# Shaping a minibinder against a DUF1653 domain-containing protein

The target is a DUF1653 domain-containing protein from Eubacteriales, and the sequence used here may be just one domain of it.

Target sequence: MGETGGAGTENIELAGRKVLIVREIKAGEYYRHFKGGLYHVTGIAKDADTERLVVVYQALYGDEELWVRDYEEFAGEVDRKKYPDVEQRYRFEKVEEPKETNPLLLRFLDAESYEEKLELLQSWEACADDTLLESIAVSLDIVLGHGTVKEKYRQVLNCLKTMEHFETNRFR

Starting binder: QRYFSEEEIENIIKEFSEKLEEIAKEFGVSVSSELLKYAIRLFKRFAEIMKNPKTVIEIALRIAKKAIKKAKKQ

Co-folded model of the target and the binder:
Amino acid sequence: MGETGGAGTENIELAGRKVLIVREIKAGEYYRHFKGGLYHVTGIAKDADTERLVVVYQALYGDEELWVRDYEEFAGEVDRKKYPDVEQRYRFEKVEEPKETNPLLLRFLDAESYEEKLELLQSWEACADDTLLESIAVSLDIVLGHGTVKEKYRQVLNCLKTMEHFETNRFR
Amino acid sequence: QRYFSEEEIENIIKEFSEKLEEIAKEFGVSVSSELLKYAIRLFKRFAEIMKNPKTVIEIALRIAKKAIKKAKKQ
Repeated sequence: MGETGGAGTENIELAGRKVLIVREIKAGEYYRHFKGGLYHVTGIAKDADTERLVVVYQALYGDEELWVRDYEEFAGEVDRKKYPDVEQRYRFEKVEEPKETNPLLLRFLDAESYEEKLELLQSWEACADDTLLESIAVSLDIVLGHGTVKEKYRQVLNCLKTMEHFETNRFR
Repeated sequence: QRYFSEEEIENIIKEFSEKLEEIAKEFGVSVSSELLKYAIRLFKRFAEIMKNPKTVIEIALRIAKKAIKKAKKQ
């Protein structure tokens, strides 16, 4: 048995000896720690004294600190004795480059009134995509029908116009 | 659930709920059962759109914070 052990570590037996195959970790890759944190590997380096490989990585949350860890430790598996309920196999699992939160969505959410939200959405007719429109719809507590981006845009726009109308005339 | 198992959703909702209560406390209000139900419903809908649990939590909290601020102003 070769166990696909820790994050990139395998044990195989050759002529009665275990041969460790190290999982490949590369600069530029993104990883999720089993406790949920996202990290960006910025480099692979050698310790000048020991010549051991280390992984240099940066947290994509909080203060975005830069960390180092021994390569084999980074590539290792979750300790199942300590964390028996964790579904992630490796301490760090490779993930696709995370998309940042769409700044257009954040501007929409931060707008204080339906009038401001309507102005923003109207200015975005040419650039709004499916994910943005679905996210805006969720934020307004509406359900969009199936359709093209243009059809979804019109649905959200019409709903928002109605909400703006009632907001403006609410106390009249 | 497109991106999250049921167990993952439950764990993320717990984190969300704890942070929501912290925000409400900062504004001197309590989280009503209606506000919590609404926030969890929106959270679950965002979880179907977004891959990153951190993003889902932050977006849902941003919406809830504005709702709390609006209720405080009345």

The site is a largely helical surface where greasy side chains lie beside acidic ones. The binder's second helix runs along target residues E134, S135, V138, S139 and D141, while its third covers L106, L109, D110 and E112. The binder has 74 residues, so higher numbers always belong to the target, and every change is made in the binder.

All structures and outcomes here come from computation, and none has been measured in an experiment.

## Where the second and third helices meet the target

The first candidate is R41K, in the second helix, where R41 forms a salt bridge with the target's D141. The predicted verdict is neutral, and the starting design remains the running best. Lysine hardly reaches D141, and elsewhere I59 gains contact with L105 while F46 loses S139. The bridge seems to contribute little, unless those shifts mask its loss.

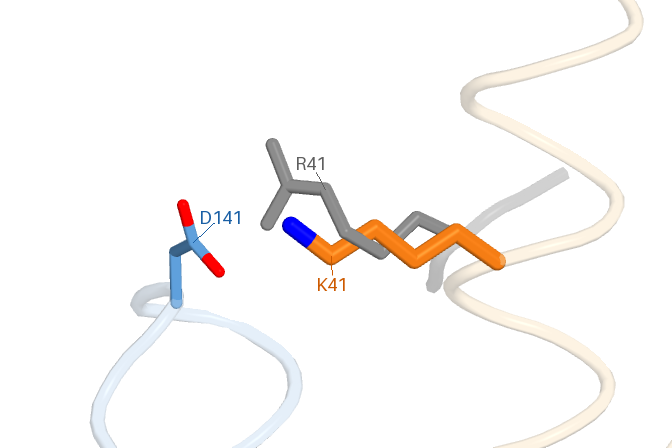
R41K is shown beside D141, with the old side chain gray, the new one orange and target residues blue. Throughout, dashed lines are the polar contacts of just the one model drawn; some don't hold up in repeat predictions, and the text doesn't count them.

L42V/I63V shortens a side chain in each helix. L42 rests against V138, and I63 against L109 and S139. With both changes, engagement will likely be enhanced, and this becomes the running best. V42 only grazes V138, and V63 keeps S139 but leaves L109. I49 also reaches S135, while K66 stops packing against L109. Smaller side chains may let the helices settle better, though this candidate alone cannot divide the credit.

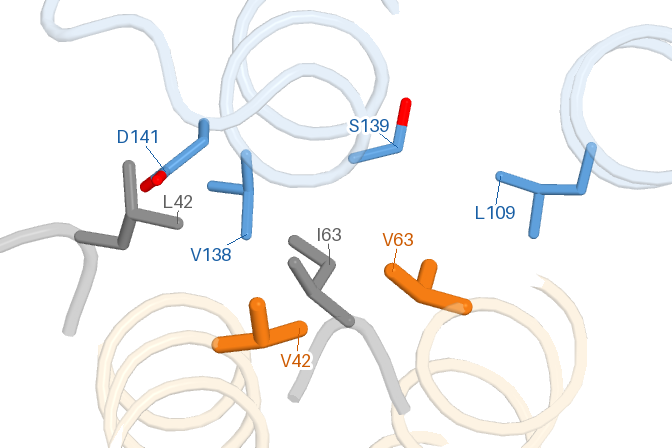
L42V/I63V is shown with target residues L109, V138, S139 and D141.

N11E/I49V pairs a change in the first helix, where N11 makes no lasting target contact, with one at I49, which lies against E134 and S135. Predicted affinity decreases, so both are dropped. E11 also stays clear of the target, V49 holds only E134, and F46 loses S139. Reduced packing at 49 is a plausible cause, but an indirect effect of N11E cannot be excluded.

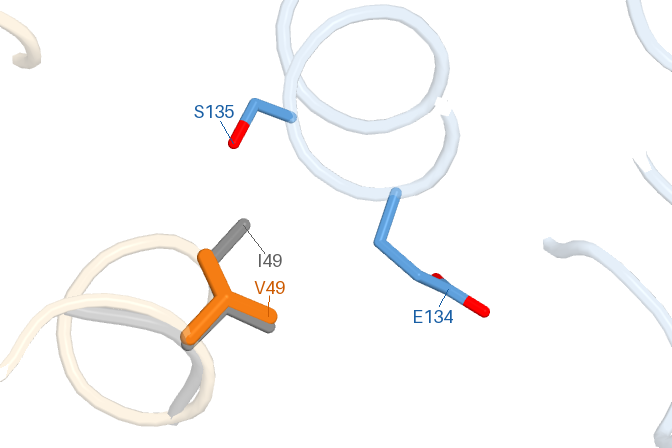
I49V is shown near E134 and S135, with the old binder laid onto the new pose.

V63I puts isoleucine back in the third helix, where valine touches S139. Compared with the running best, it produces looser modelled binding, and valine stays. Isoleucine regains L109, yet F46 loses S139. Because V42 is unchanged, this isolates a benefit of valine at 63. The extra carbon may crowd the neighbourhood, even as it adds a contact.

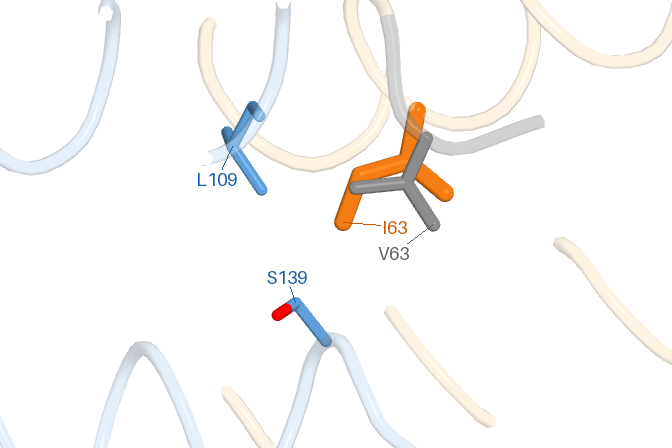
V63I is shown with target residues L109 and S139.

## The second helix around V138

R45E reverses the charge of a side chain that packs against V138, pairs with D141 and hydrogen bonds to the backbone of I142. This binder is predicted to fall far short of the running best and is discarded. It cannot be placed on the target with confidence, so its contacts are unknown. Repulsion between glutamate and D141 is a reasonable explanation.

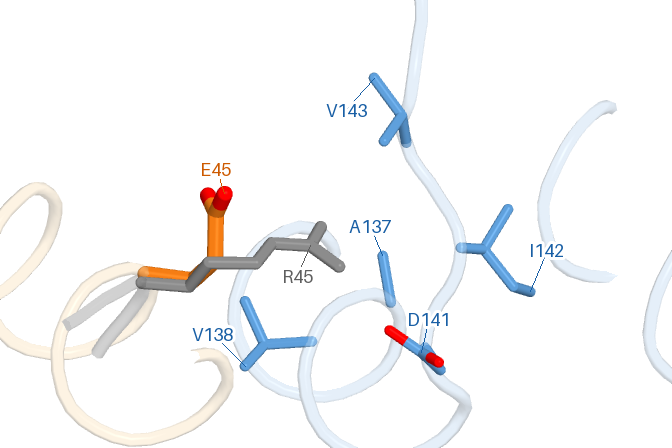
R45E is shown near V138, D141 and I142, with the variant laid onto the earlier design's pose.

F46M/V63F removes an aromatic ring from the second helix and adds one to the third. F46 covers S135, V138 and S139, and V63 also meets S139. The computed verdict is a large loss, and neither change is kept. Again, no reliable pose emerges. Since even isoleucine is disfavored at 63, phenylalanine may be too bulky there, but F46M could share the blame.

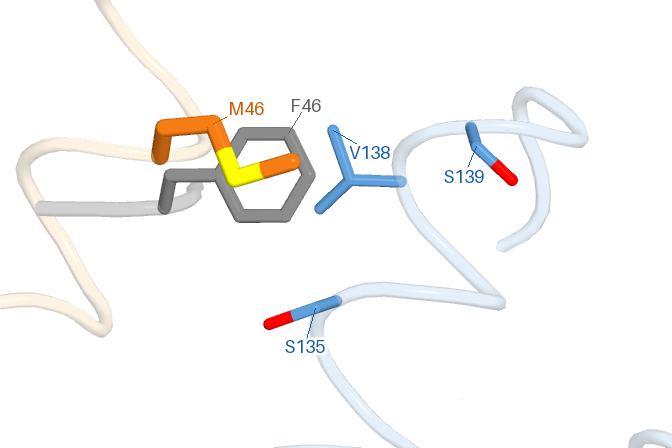
F46M is shown with target residues S135, V138 and S139.

R45Q offers a neutral, polar replacement for the arginine that contacts V138, D141 and I142. Engagement will likely be preserved, and the running best stays as it is. Glutamine keeps the V138 packing without the salt bridge or backbone bond, while F46 loses S139 and I49 loses S135. A positive charge therefore looks optional, which suggests that glutamate's problem is the negative charge it introduces.

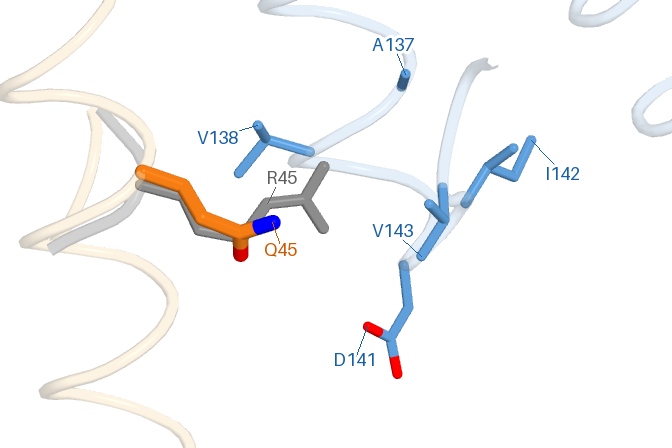
R45Q is shown with target residues V138, D141 and I142.

## The third helix over the target's leucines

R62A trims an arginine that lies across L106 and L109 and forms a salt bridge with D110. Modelled affinity decreases, so arginine stays. Alanine just brushes L109, and F46 loses S139. Arginine offers both a greasy stem and a charged tip, and removing them together leaves open which matters more.

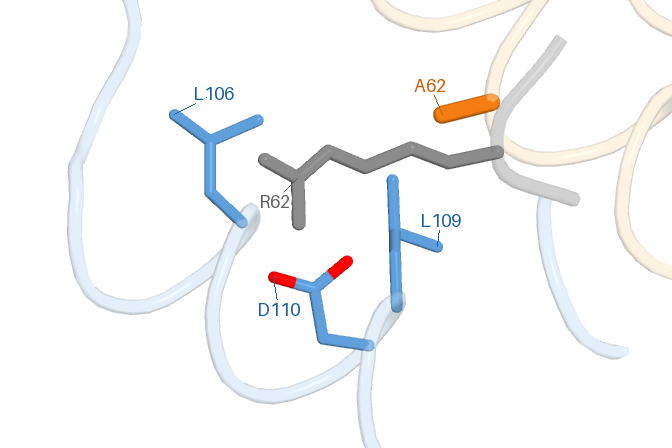
R62A is shown with target residues L106, L109 and D110.

I59L moves the branch point of a side chain that touches T101, L105 and L109. The result is much tighter predicted binding, and this becomes the running best. Leucine packs against L105 alone, while F46 loses S139 and I49 loses S135. These contacts do not explain the gain. Leucine generally suits a helix better than isoleucine does, and its shape may fit L105 more comfortably.

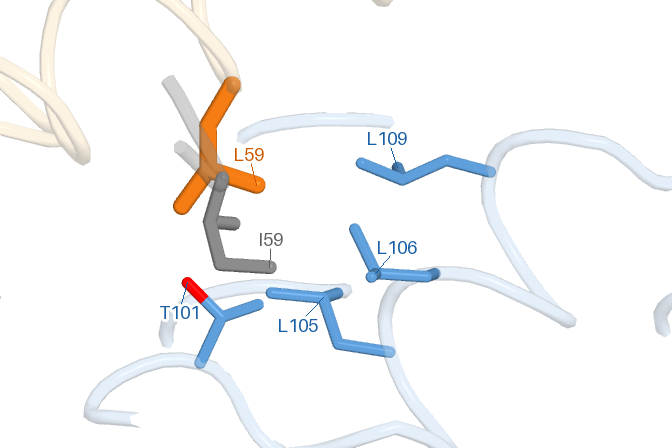
I59L is shown with target residues T101, L105, L106 and L109.

## The binder's loop and the nearby third helix

M50Y alters the loop between the second and third helices, where methionine rests against the target's E100. This binder is expected to outbind the running best and takes its place. Tyrosine keeps E100, adds packing against T131 and S135, and hydrogen bonds to S135. A broad ring with a hydroxyl group seems well suited to covering this polar patch.

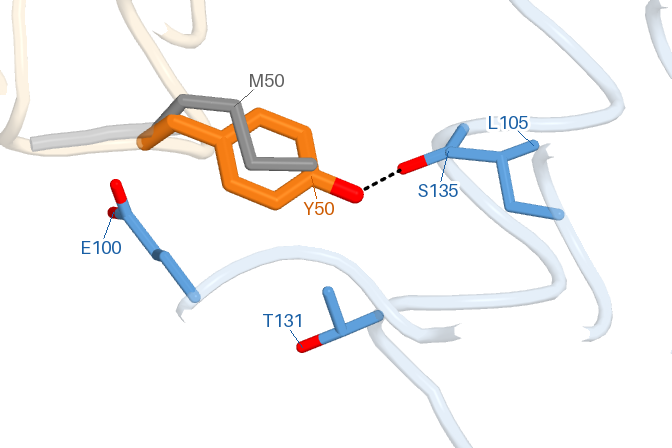
M50Y is shown with target residues E100, L105, T131 and S135.

Y50K exchanges that ring, which spans E100, T131 and S135, for a flexible, positive side chain. The predicted verdict is a large loss, and tyrosine stays. Lysine still hydrogen bonds to S135 but loses the packing. New contacts elsewhere (F46 with S139, L59 with L109, and a K69 salt bridge to E112) do not compensate. The hydrogen bond alone appears insufficient.

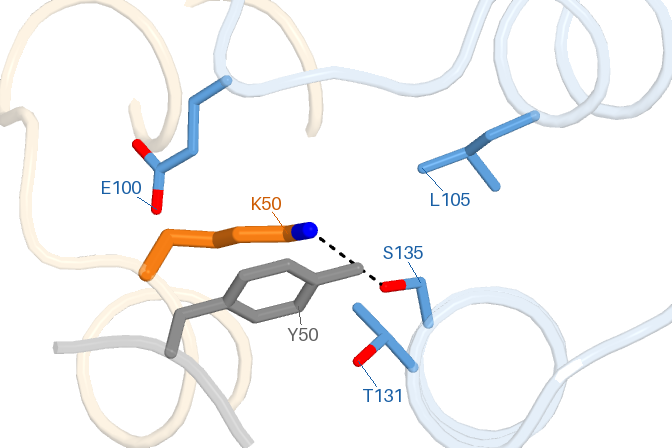
Y50K is shown with target residues E100, L105, T131 and S135.

R62I places a purely hydrophobic residue in the third helix, where arginine contacts L106, L109 and D110. Engagement will likely be maintained, leaving the running best unchanged. Isoleucine packs against L109 and has no salt bridge. Elsewhere, K66 stops packing against D110, and the binder's K51 pairs with the target's E64. Set beside alanine, this suggests that covering L109 matters more than charge, although the background differs and the new ion pair may help.

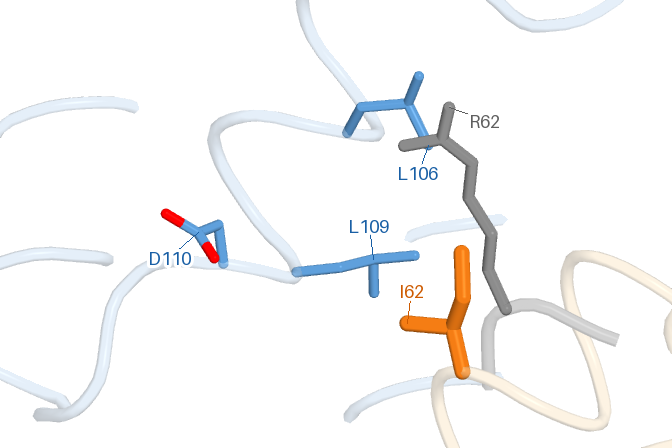
R62I is shown with target residues L106, L109 and D110.

Y50A reduces the loop side chain that covers E100, T131 and S135 to a methyl group. Predicted affinity decreases sharply, and the change is rejected. Alanine makes no consistent target contact, though F46 regains S139, I49 regains S135 and K69 pairs with E112. Together with lysine, this points to the ring's packing as a major support of the interface.

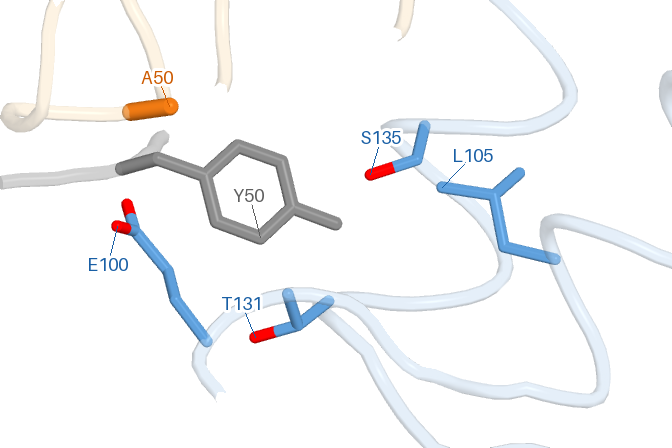
Y50A is shown with target residues E100, L105, T131 and S135.

## The V138 patch and the edge near D110

R45T/K66G shortens two basic residues. In the running best, R45 packs against V138 and bonds to the I142 backbone, with no salt bridge to D141. K66, in the third helix, rests on D110 and hydrogen bonds to the backbone of L109, D110 and A111. The pair produces looser modelled binding and is set aside. Threonine retains V138, glycine has no stable contact, and K69 pairs with E112. Losing lysine's bonds is a likely cost, and glycine can destabilize a helix, but threonine may also contribute.

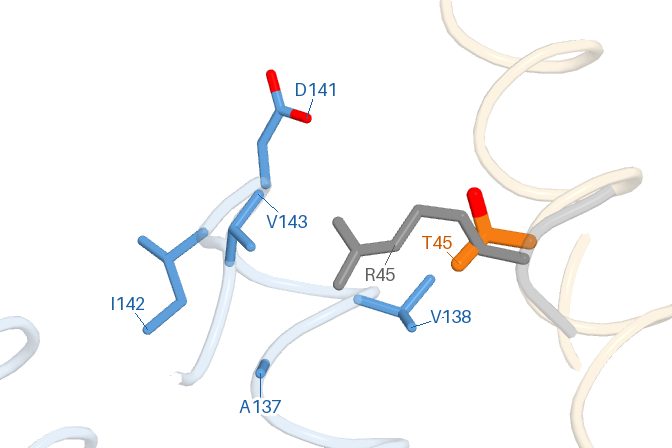
R45T is shown with target residues V138, D141 and I142.

R45W puts a large aromatic group where arginine meets V138 and the I142 backbone. This binder is predicted to underperform the running best by a wide margin, so arginine stays. Tryptophan packs against E134, S135 and V138 and hydrogen bonds to S135, giving up I142. Glutamine tolerates losing that backbone bond, so bulk is the likelier problem, perhaps because the ring intrudes on the patch that F46 and Y50 use.

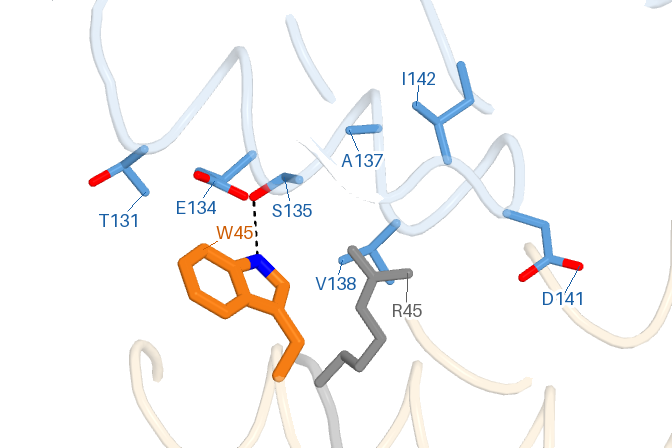
R45W is shown with target residues E134, S135, V138, D141 and I142.

F46L swaps the ring lying against S135 and V138 for a smaller hydrophobic group. The computed verdict is neutral, and the running best keeps phenylalanine. Leucine holds V138 but not S135. Greasy contact with V138 seems to be enough here, which adds to the suspicion that V63F was the trouble in F46M/V63F.

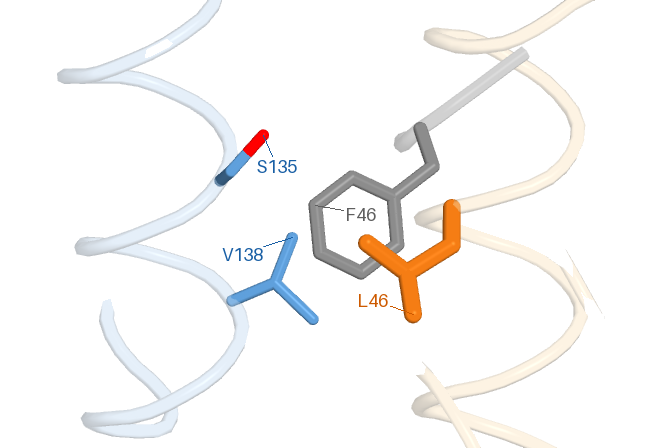
F46L is shown with target residues S135 and V138.

## The complex as a whole

The best design overall carries L42V/M50Y/I59L/I63V. It is predicted to bind far better than the starting design, and its interface is modelled with confidence.

Final binder: QRYFSEEEIENIIKEFSEKLEEIAKEFGVSVSSELLKYAIRVFKRFAEIYKNPKTVIELALRVAKKAIKKAKKQ

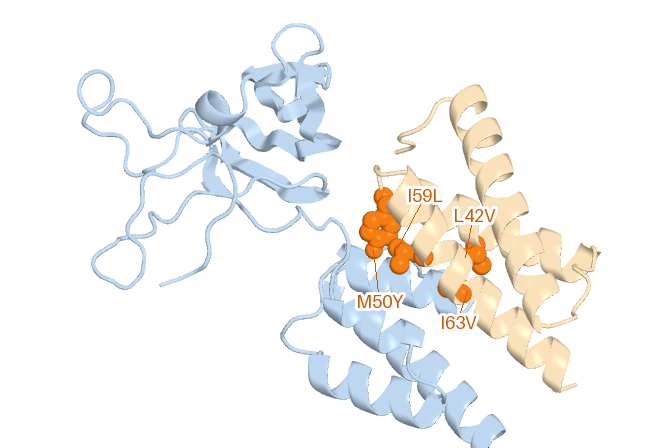
The whole final complex is shown with the target pale blue, the binder pale orange and side chains that differ from the start as orange spheres.

## What this target wants from a binder

The predictions favor well-fitted packing, most clearly leucine at binder position 59 against L105 and tyrosine at 50 across E100, T131 and S135. Position 63 does best with a small valine beside S139. Position 46 accepts phenylalanine or leucine against V138, and 62 accepts arginine or isoleucine against L109. Arginine or glutamine suits 45.

K66, with its backbone hydrogen bonds, and I49, against E134, look worth keeping, though both were only changed alongside another residue. V42 accompanies a gain without being shown to cause it. Y38 and R41 meet D141, and K51 and T55 hydrogen bond to E100, but of these only R41 was varied, and lysine serves about as well.

The predictions disfavor glutamate or tryptophan at 45, lysine or alanine at 50, alanine at 62, and added bulk at 63. Individual salt bridges often appear replaceable, and extra contacts seem to help only when the side chain's shape suits the space.